Mutating an antibody against a bacterial ADP-ribosyltransferase family protein

The target is a HYD1 signature containing ADP-ribosyltransferase family protein from Gammaproteobacteria.

Target sequence: MRVRHYTNRKGSNGIEESRKIIARDNNRIYVESASKKPLSPVEAEGKYQLKPGKSKDYVEFDVSESKTELVENPRYHTDELTIKGDFELDDDCNLKVTRRR

Starting antibody Fv, with each chain numbered sequentially: VH: EVQLVESGGGLVQPGGSLRLSCAASGFSISDSSIHWVRQAPGKGLEWVAVIAGFLDAPAYADSVKGRFTISADTSKNTAYLQMNSLRAEDTAVYYCARKVFEDGQLKAYWGQGTLVTVSS VL: DIQMTQSPSSLSASVGDRVTITCRASQDILQLLAWYQQKPGKAPKLLIYSASSLASGVPSRFSGSGSGTDFTLTISSLQPEDFATYYCQQYWRTPYTFGQGTKVEIK

In silico complex, binder last:
Amino acid sequence: MRVRHYTNRKGSNGIEESRKIIARDNNRIYVESASKKPLSPVEAEGKYQLKPGKSKDYVEFDVSESKTELVENPRYHTDELTIKGDFELDDDCNLKVTRRR
Amino acid sequence: EVQLVESGGGLVQPGGSLRLSCAASGFSISDSSIHWVRQAPGKGLEWVAVIAGFLDAPAYADSVKGRFTISADTSKNTAYLQMNSLRAEDTAVYYCARKVFEDGQLKAYWGQGTLVTVSS
Amino acid sequence: DIQMTQSPSSLSASVGDRVTITCRASQDILQLLAWYQQKPGKAPKLLIYSASSLASGVPSRFSGSGSGTDFTLTISSLQPEDFATYYCQQYWRTPYTFGQGTKVEIK
Repeated sequence: MRVRHYTNRKGSNGIEESRKIIARDNNRIYVESASKKPLSPVEAEGKYQLKPGKSKDYVEFDVSESKTELVENPRYHTDELTIKGDFELDDDCNLKVTRRR
Repeated sequence: EVQLVESGGGLVQPGGSLRLSCAASGFSISDSSIHWVRQAPGKGLEWVAVIAGFLDAPAYADSVKGRFTISADTSKNTAYLQMNSLRAEDTAVYYCARKVFEDGQLKAYWGQGTLVTVSS
Repeated sequence: DIQMTQSPSSLSASVGDRVTITCRASQDILQLLAWYQQKPGKAPKLLIYSASSLASGVPSRFSGSGSGTDFTLTISSLQPEDFATYYCQQYWRTPYTFGQGTKVEIK
């Protein structure tokens, strides 16, 4: 399945250079389906409760459905699509980095 | 008023297929997670599937993976459970449920259930 | 997958009794545990979420406690309308598994 991960410029640069996404909260990488249009920076900030200007960039990549899992946000009680642990981006993942102002 | 109405249950032979519907009113299914939960006659509750409409992301119980597909049609405000390769152990009342956090509280809304019987 | 084990499977009690039902998760589920009440022929009703938060319209005689793997539902003074089957459910991560249920019957 194709997924999208929102990040800041440091994150998008680091992912592109290292081809690795580092897990954060709850040892997970938070993603959404790339079948939908990307959220604007304002929409992503509102949806994910992020500080203004923190999640302007995104990366898109392929991942096996077996590596994804829905979890509940303990504070907001929303279902969130995740990958457990750090994720290595091999050549078959079709990584695309999108930087936005 | 929030309502969920299940339909599409019935008698089906083993190996057959059936599509259940969960018609929603009083809210948009794109803003909620919709779950299917089943209960075999005289047995406990078993969680079957969820679609997180906000994420368009499904998940399934191991017992139904590869056989059942959950989906949503936002234009009809309806969720579906496509059930293929049905087995006798799939015989149950199937509920759809909406879980939502609003007004500082978690709320759960349930339909009335629809009976699926898988028998020769 | 996370297995949820309820204890006891059934109990008999009188009106006014204090009733305690336990639920154990096979893995840490934080506090993301719900309790449901179900009467025959009816859909389940949410009683408790986040282990200890009372759902809207649920009487204060119902309470929940616990975190991690061990959780309890308590009815401080059982009423005639409380004779039902009770289920715990973890909703930390999919599959969102239920316990096998606890039937509370009148003695």

All structures and binding outcomes here are computed predictions, with no affinity measurements behind them.

The light-chain mutation T94I ranks worse than the starting design. Thr94, in CDR-L3, lies against the target's Leu70 and hydrogen bonds to its backbone through both its own backbone and its side-chain hydroxyl. Isoleucine keeps the branched shape but replaces the hydroxyl with hydrocarbon. The mutant cannot be placed on the target with confidence, so its contacts are unknown, but losing that polar link is a plausible cause.

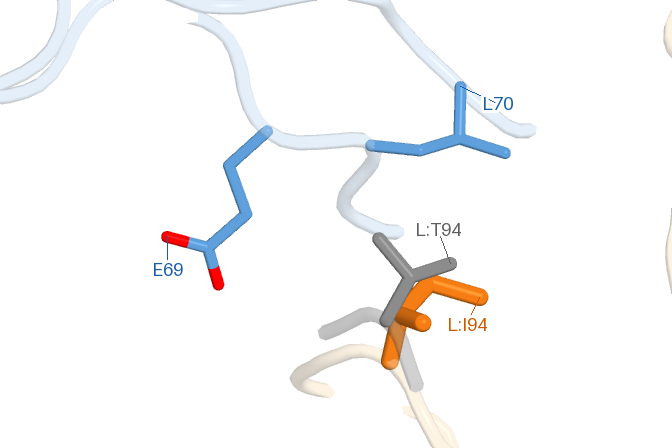
Light-chain T94I beside the target's Glu69 and Leu70, with the old side chain in gray, the new one in orange and target residues in blue. These views use one predicted model apiece and draw its polar contacts as dashes; the text follows the consensus of the predictions, so the two can differ.

With heavy-chain S33K, the modelled interaction gets weaker. Ser33, in CDR-H1, hydrogen bonds to the target's Asp79. A lysine might seem a natural partner for that carboxylate, yet no reliable binding position emerges for the mutant. Lysine is much longer than serine and may overshoot a partner that a small hydroxyl already reaches.

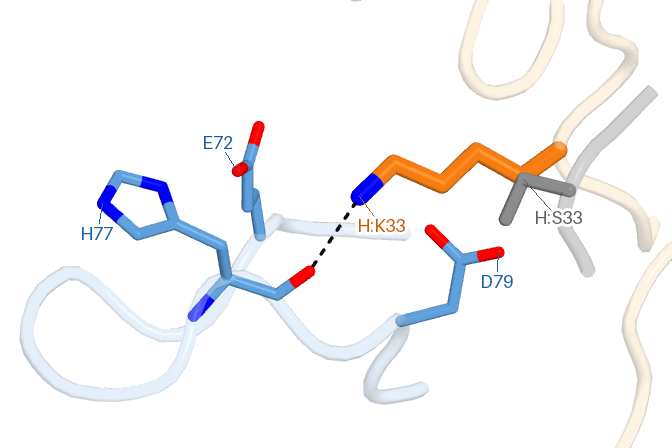
Heavy-chain S33K with the target's Glu72, His77 and Asp79.

Heavy-chain P58A is predicted to be beneficial. This CDR-H2 position only grazes the target's Leu70, whether it holds proline or alanine. The difference appears nearby, where heavy-chain Phe54 gains a backbone hydrogen bond to the target's Lys47. Proline restricts the backbone, so removing it may let the loop settle more comfortably. P58A is carried forward in the best design so far.

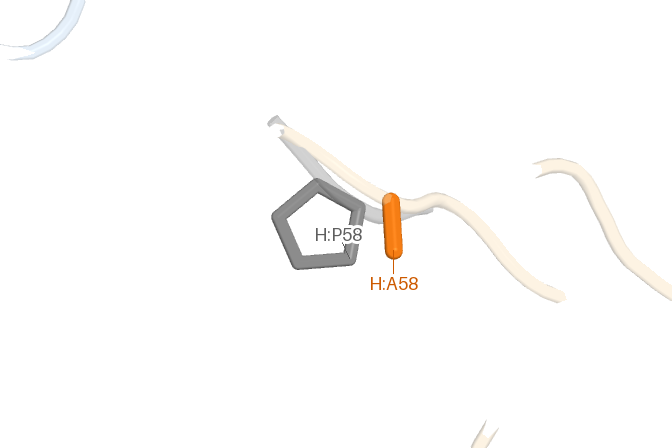
Heavy-chain P58A, with no target residue near enough to be drawn.

On that background, heavy-chain S33D ranks far worse. The serine hydroxyl that bonds to the target's Asp79 gives way to a carboxylate, and the complex can no longer be modelled with confidence. Aspartate normally cannot donate a hydrogen bond, and its negative charge would repel Asp79. With lysine also unfavorable, the position seems to need a small, neutral donor.

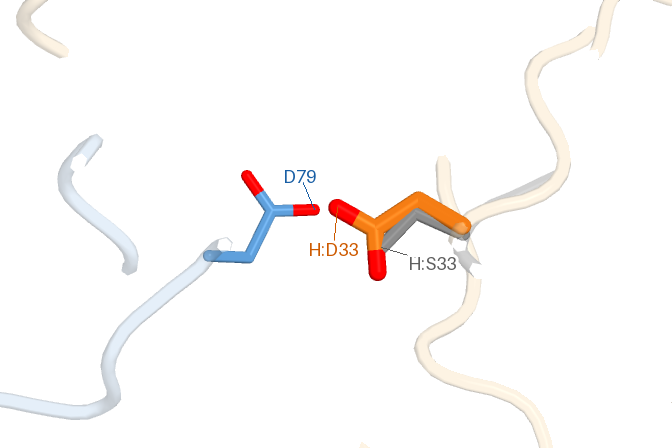
Heavy-chain S33D, laid onto the earlier design's pose, with the target's Asp79.

Predicted binding is reduced by light-chain W92F. In the best design so far, Trp92 of CDR-L3 rests against the target's Asn26, Arg28 and Val71, while its backbone hydrogen bonds to the backbone of the target's Glu72. Phenylalanine is still aromatic, but its smaller ring may cover too little of this patch. That remains an inference, because the mutant's placement is too uncertain to read contacts from.

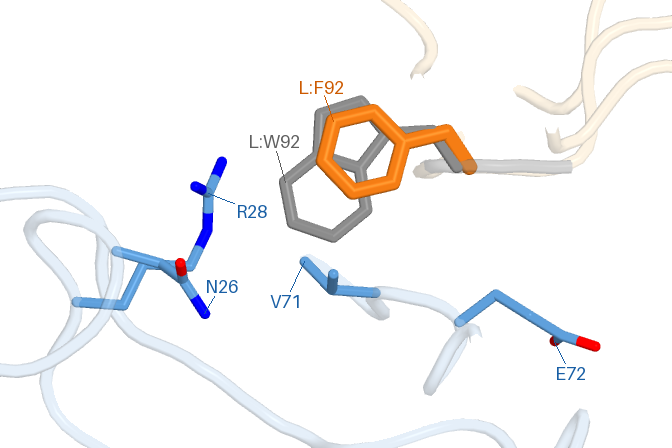
Light-chain W92F among the target's Asn26, Arg28, Val71 and Glu72.

Heavy-chain F54W leaves predicted binding about unchanged. Phe54, in CDR-H2, touches the target's Lys47 and Thr78 and makes the backbone hydrogen bond to Lys47. Tryptophan preserves all of this and also reaches the target's Asp79. There is evidently room for a larger ring, but the extra contact brings no clear benefit, and phenylalanine stays.

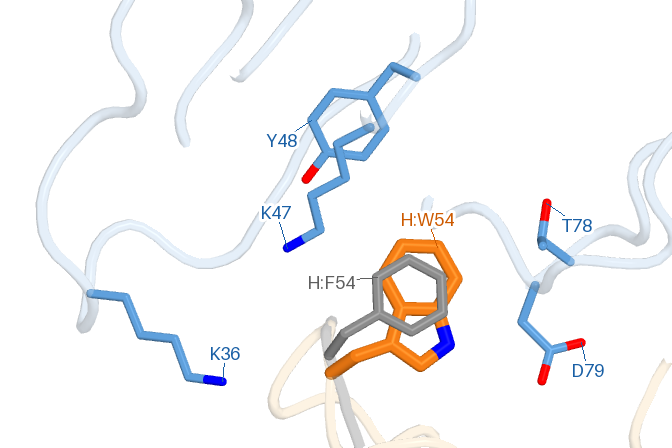
Heavy-chain F54W with the target's Lys36, Lys47, Tyr48, Thr78 and Asp79.

The modelled interaction gets stronger with heavy-chain F101M. Phe101, in CDR-H3, lies against the target's Tyr76 and His77, whereas methionine keeps only the contact with His77. CDR-H2 changes too. Heavy-chain Asp56 gains a hydrogen bond to the target's Ser33 and leaves the target's Lys36, while heavy-chain Phe54 loses its hydrogen bond and packing with the target's Lys47. A flexible methionine may fit beside His77 more easily than a rigid ring and allow the antibody to shift, though this mix of gains and losses offers no simple explanation. F101M joins P58A in the best design so far.

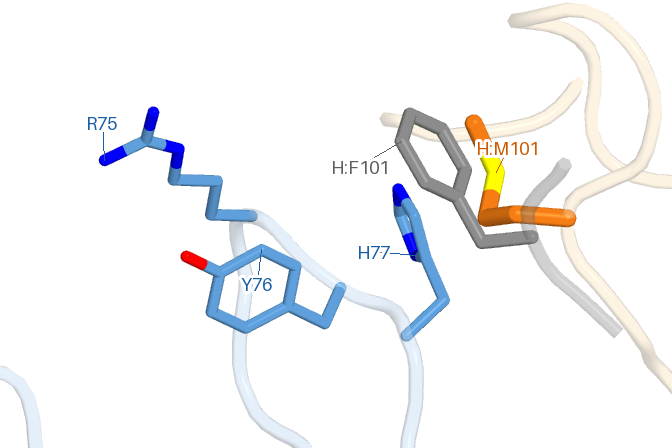
Heavy-chain F101M beside the target's Arg75, Tyr76 and His77.

Heavy-chain S33T is predicted to be deleterious. Threonine keeps the hydrogen bond that serine makes to the target's Asp79. Elsewhere, light-chain Leu30 comes into contact with the target's Pro74, but light-chain Ser50 loses its hydrogen bond to the target's His77. The added methyl group may nudge the antibody out of its preferred position. Lysine, aspartate and threonine are all bulkier than serine and all rank worse, which suggests that size matters here as well as hydrogen bonding.

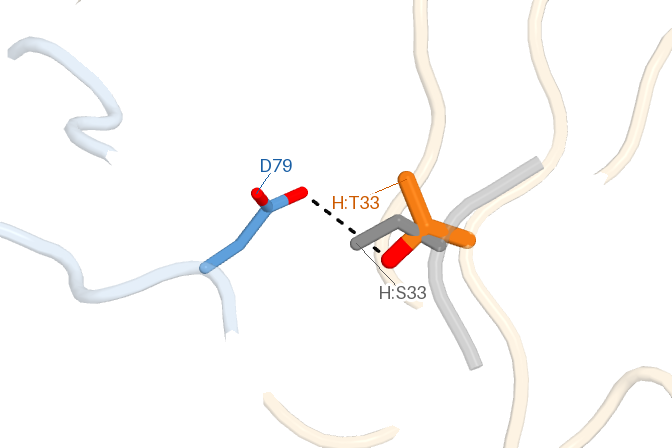
Heavy-chain S33T with the target's Asp79.

Heavy-chain G53E ranks about the same as the best design so far. Glycine at this CDR-H2 position makes only glancing contact with the target's Lys36, and glutamate does no more, despite carrying the complementary charge. A salt bridge does appear elsewhere, between heavy-chain Lys99 and the target's Glu72, but it comes with no overall gain. The mutation is not kept.

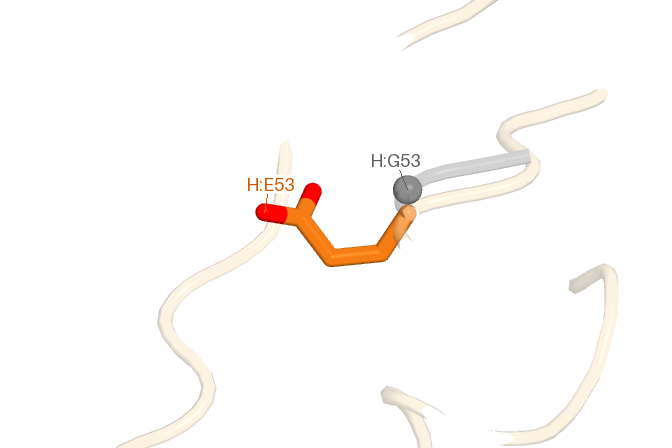
Heavy-chain G53E, with no target residue within drawing range.

Predicted binding is improved by light-chain I29N. Neither isoleucine nor asparagine at this CDR-L1 position makes a consistent contact with the target. The visible change is again a salt bridge between heavy-chain Lys99 and the target's Glu72. Because the same bridge accompanies the neutral G53E, the contacts alone do not explain the improvement. Position 29 often helps anchor CDR-L1, so an indirect effect on loop shape is possible. I29N is added to the best design so far.

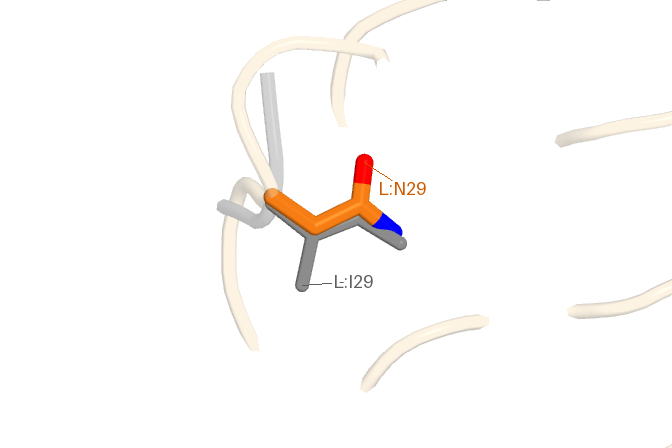
Light-chain I29N, with no target residue close enough to appear.

With light-chain W92L, the modelled interaction gets much weaker. Leucine retains the backbone hydrogen bond to the target's Glu72 but loses tryptophan's contacts with the target's Asn26, Arg28 and Val71. The backbone bond is therefore not sufficient. Taken together with W92F, this suggests that the patch needs the broad, flat indole, which can lie against an arginine and a valine at once.

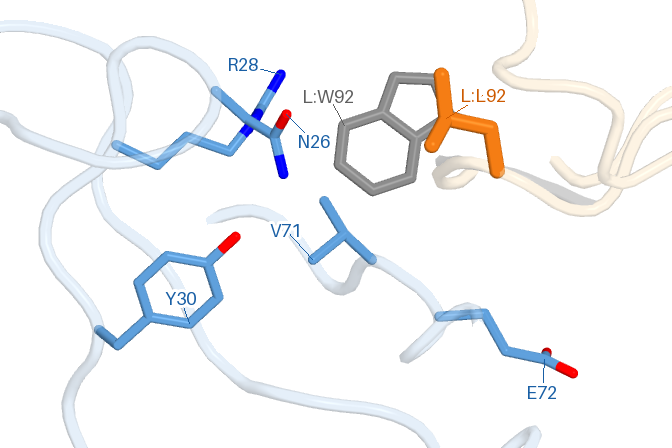
Light-chain W92L among the target's Asn26, Arg28, Tyr30, Val71 and Glu72.

Light-chain Y49V ranks far worse. Tyr49 is a framework residue that just brushes the target's His77, and the shorter valine has no lasting contact with the target. The losses spread well beyond the mutation. Light-chain Ser50 gives up its hydrogen bond to His77, light-chain Tyr96 its packing against the target's Asp79, and heavy-chain Asp56 its packing against the target's Ser33. A new contact between heavy-chain Ala59 and the target's Leu70 does not compensate. The tyrosine probably supports the surface that receives His77, so a residue with little direct contact can still matter a great deal.

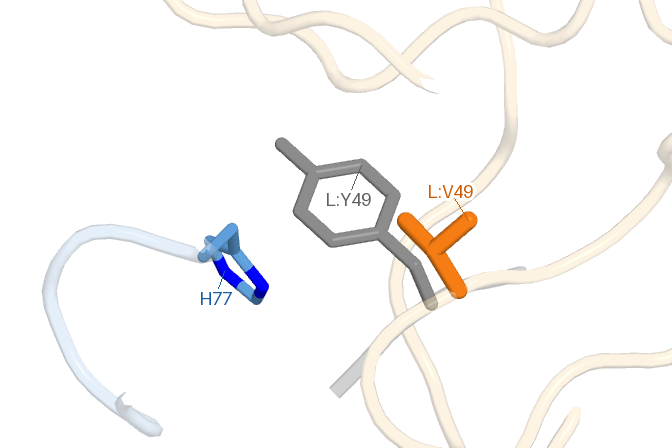
Light-chain Y49V beside the target's His77.

The modelled interaction gets stronger with light-chain Y96R. Tyr96, in CDR-L3, touches the target's Asp79 and hydrogen bonds to it, and arginine turns this into a salt bridge. The rest of the loop pays a price. Light-chain Trp92 loses contact with the target's Asn26, and light-chain Thr94 loses its backbone-to-backbone bond with the target's Leu70. Light-chain Arg93 leaves the target's Val71 and comes near the like charge of the target's Lys84. The charge pairing with Asp79 appears to outweigh these costs. Compared with heavy-chain S33K, this suggests that a positive charge helps only from a position with suitable room and reach. Y96R is carried forward.

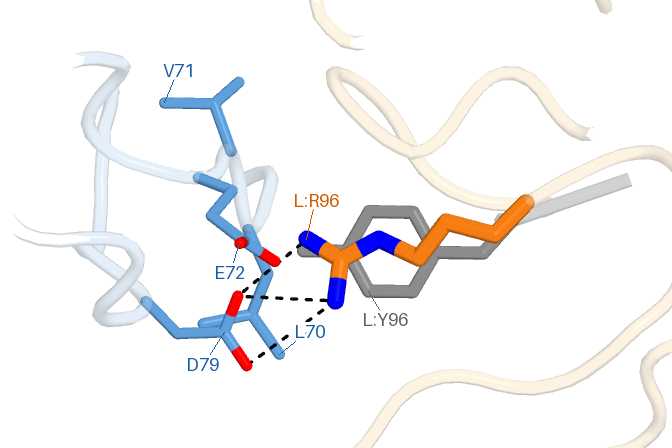
Light-chain Y96R with the target's Leu70, Val71, Glu72 and Asp79.

Heavy-chain S28T is predicted to be neutral. This CDR-H1 position has no persistent contact with the target as either serine or threonine. The same added methyl group that is unfavorable at heavy-chain position 33 makes no evident difference here, away from the interface. Serine is retained.

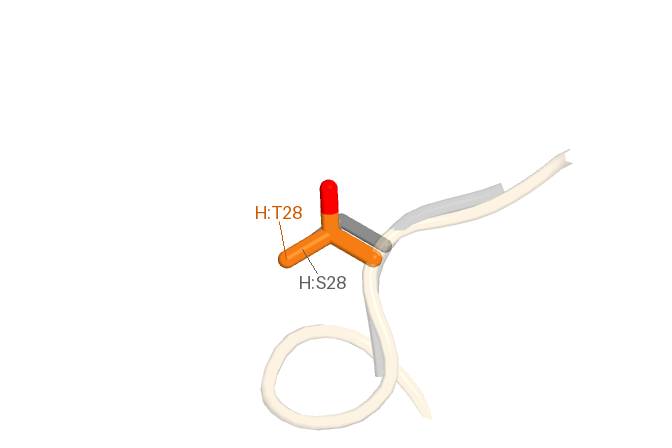
Heavy-chain S28T, with no target residue near enough to show.

Predicted binding is essentially unchanged by heavy-chain Q105E. Although it belongs to CDR-H3, Gln105 does not engage the target consistently, and neither does glutamate. The new negative charge seems to have no target partner to attract or repel, and the mutation is not kept.

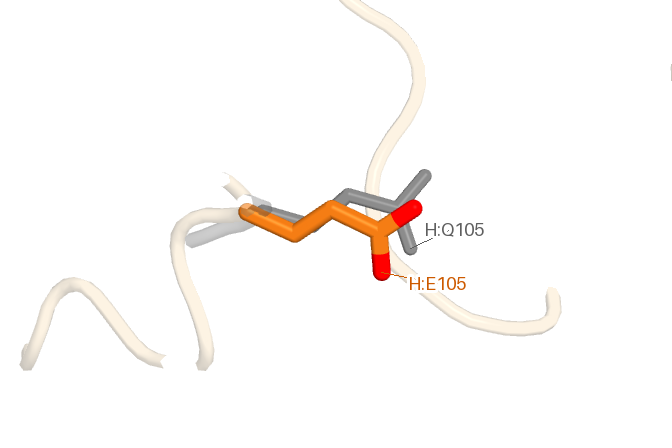
Heavy-chain Q105E, with no target residue close enough to be drawn.

The best design overall combines heavy-chain P58A/F101M with light-chain I29N/Y96R. It ranks far better than the starting design, and its predicted interface is of moderate confidence.

Final sequences: VH: EVQLVESGGGLVQPGGSLRLSCAASGFSISDSSIHWVRQAPGKGLEWVAVIAGFLDAAAYADSVKGRFTISADTSKNTAYLQMNSLRAEDTAVYYCARKVMEDGQLKAYWGQGTLVTVSS VL: DIQMTQSPSSLSASVGDRVTITCRASQDNLQLLAWYQQKPGKAPKLLIYSASSLASGVPSRFSGSGSGTDFTLTISSLQPEDFATYYCQQYWRTPRTFGQGTKVEIK

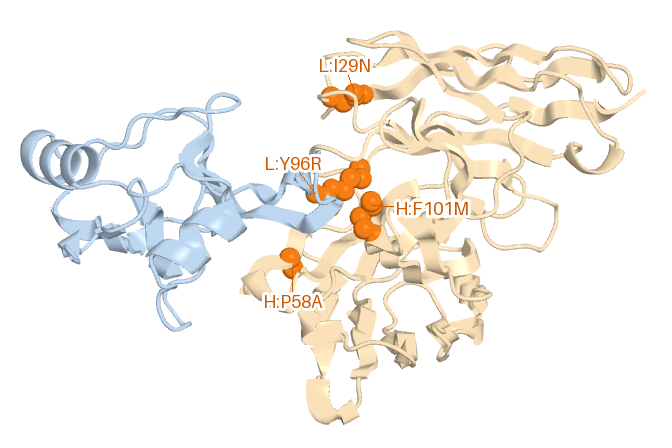
The whole final complex, with the target in pale blue, the antibody in pale orange and the side chains that differ from the start as orange spheres.

The predictions favor a binder that meets the target's acidic residues with well-placed donors and positive charges. The target's Asp79 pairs with a small serine at heavy-chain position 33 and an arginine at light-chain position 96. The target's Glu72 and Glu69 form salt bridges with heavy-chain Lys99 and light-chain Arg93, respectively, although Arg93 also sits near the positive Arg28 and Lys84 of the target.

Shape matters alongside charge. The target's Arg28 and Val71 favor a broad tryptophan at light-chain position 92, whose backbone also bonds to Glu72. The target's His77 is surrounded by heavy-chain Met101 and Leu106 and light-chain Tyr49 and Tyr91, with a hydrogen bond from light-chain Ser50, and methionine is preferred to phenylalanine at position 101. In CDR-H2, heavy-chain Asp56 bonds to the target's Ser33 and Ser35. Heavy-chain Ala58 and light-chain Asn29 are favored too, probably through indirect effects.

The predictions argue against enlarging or charging heavy-chain Ser33 and against shrinking light-chain Trp92 or Tyr49. They also disfavor isoleucine in place of light-chain Thr94, at least in the starting design. Adding bulk or charge at the margins, as in heavy-chain F54W, G53E, S28T and Q105E, brings no predicted gain.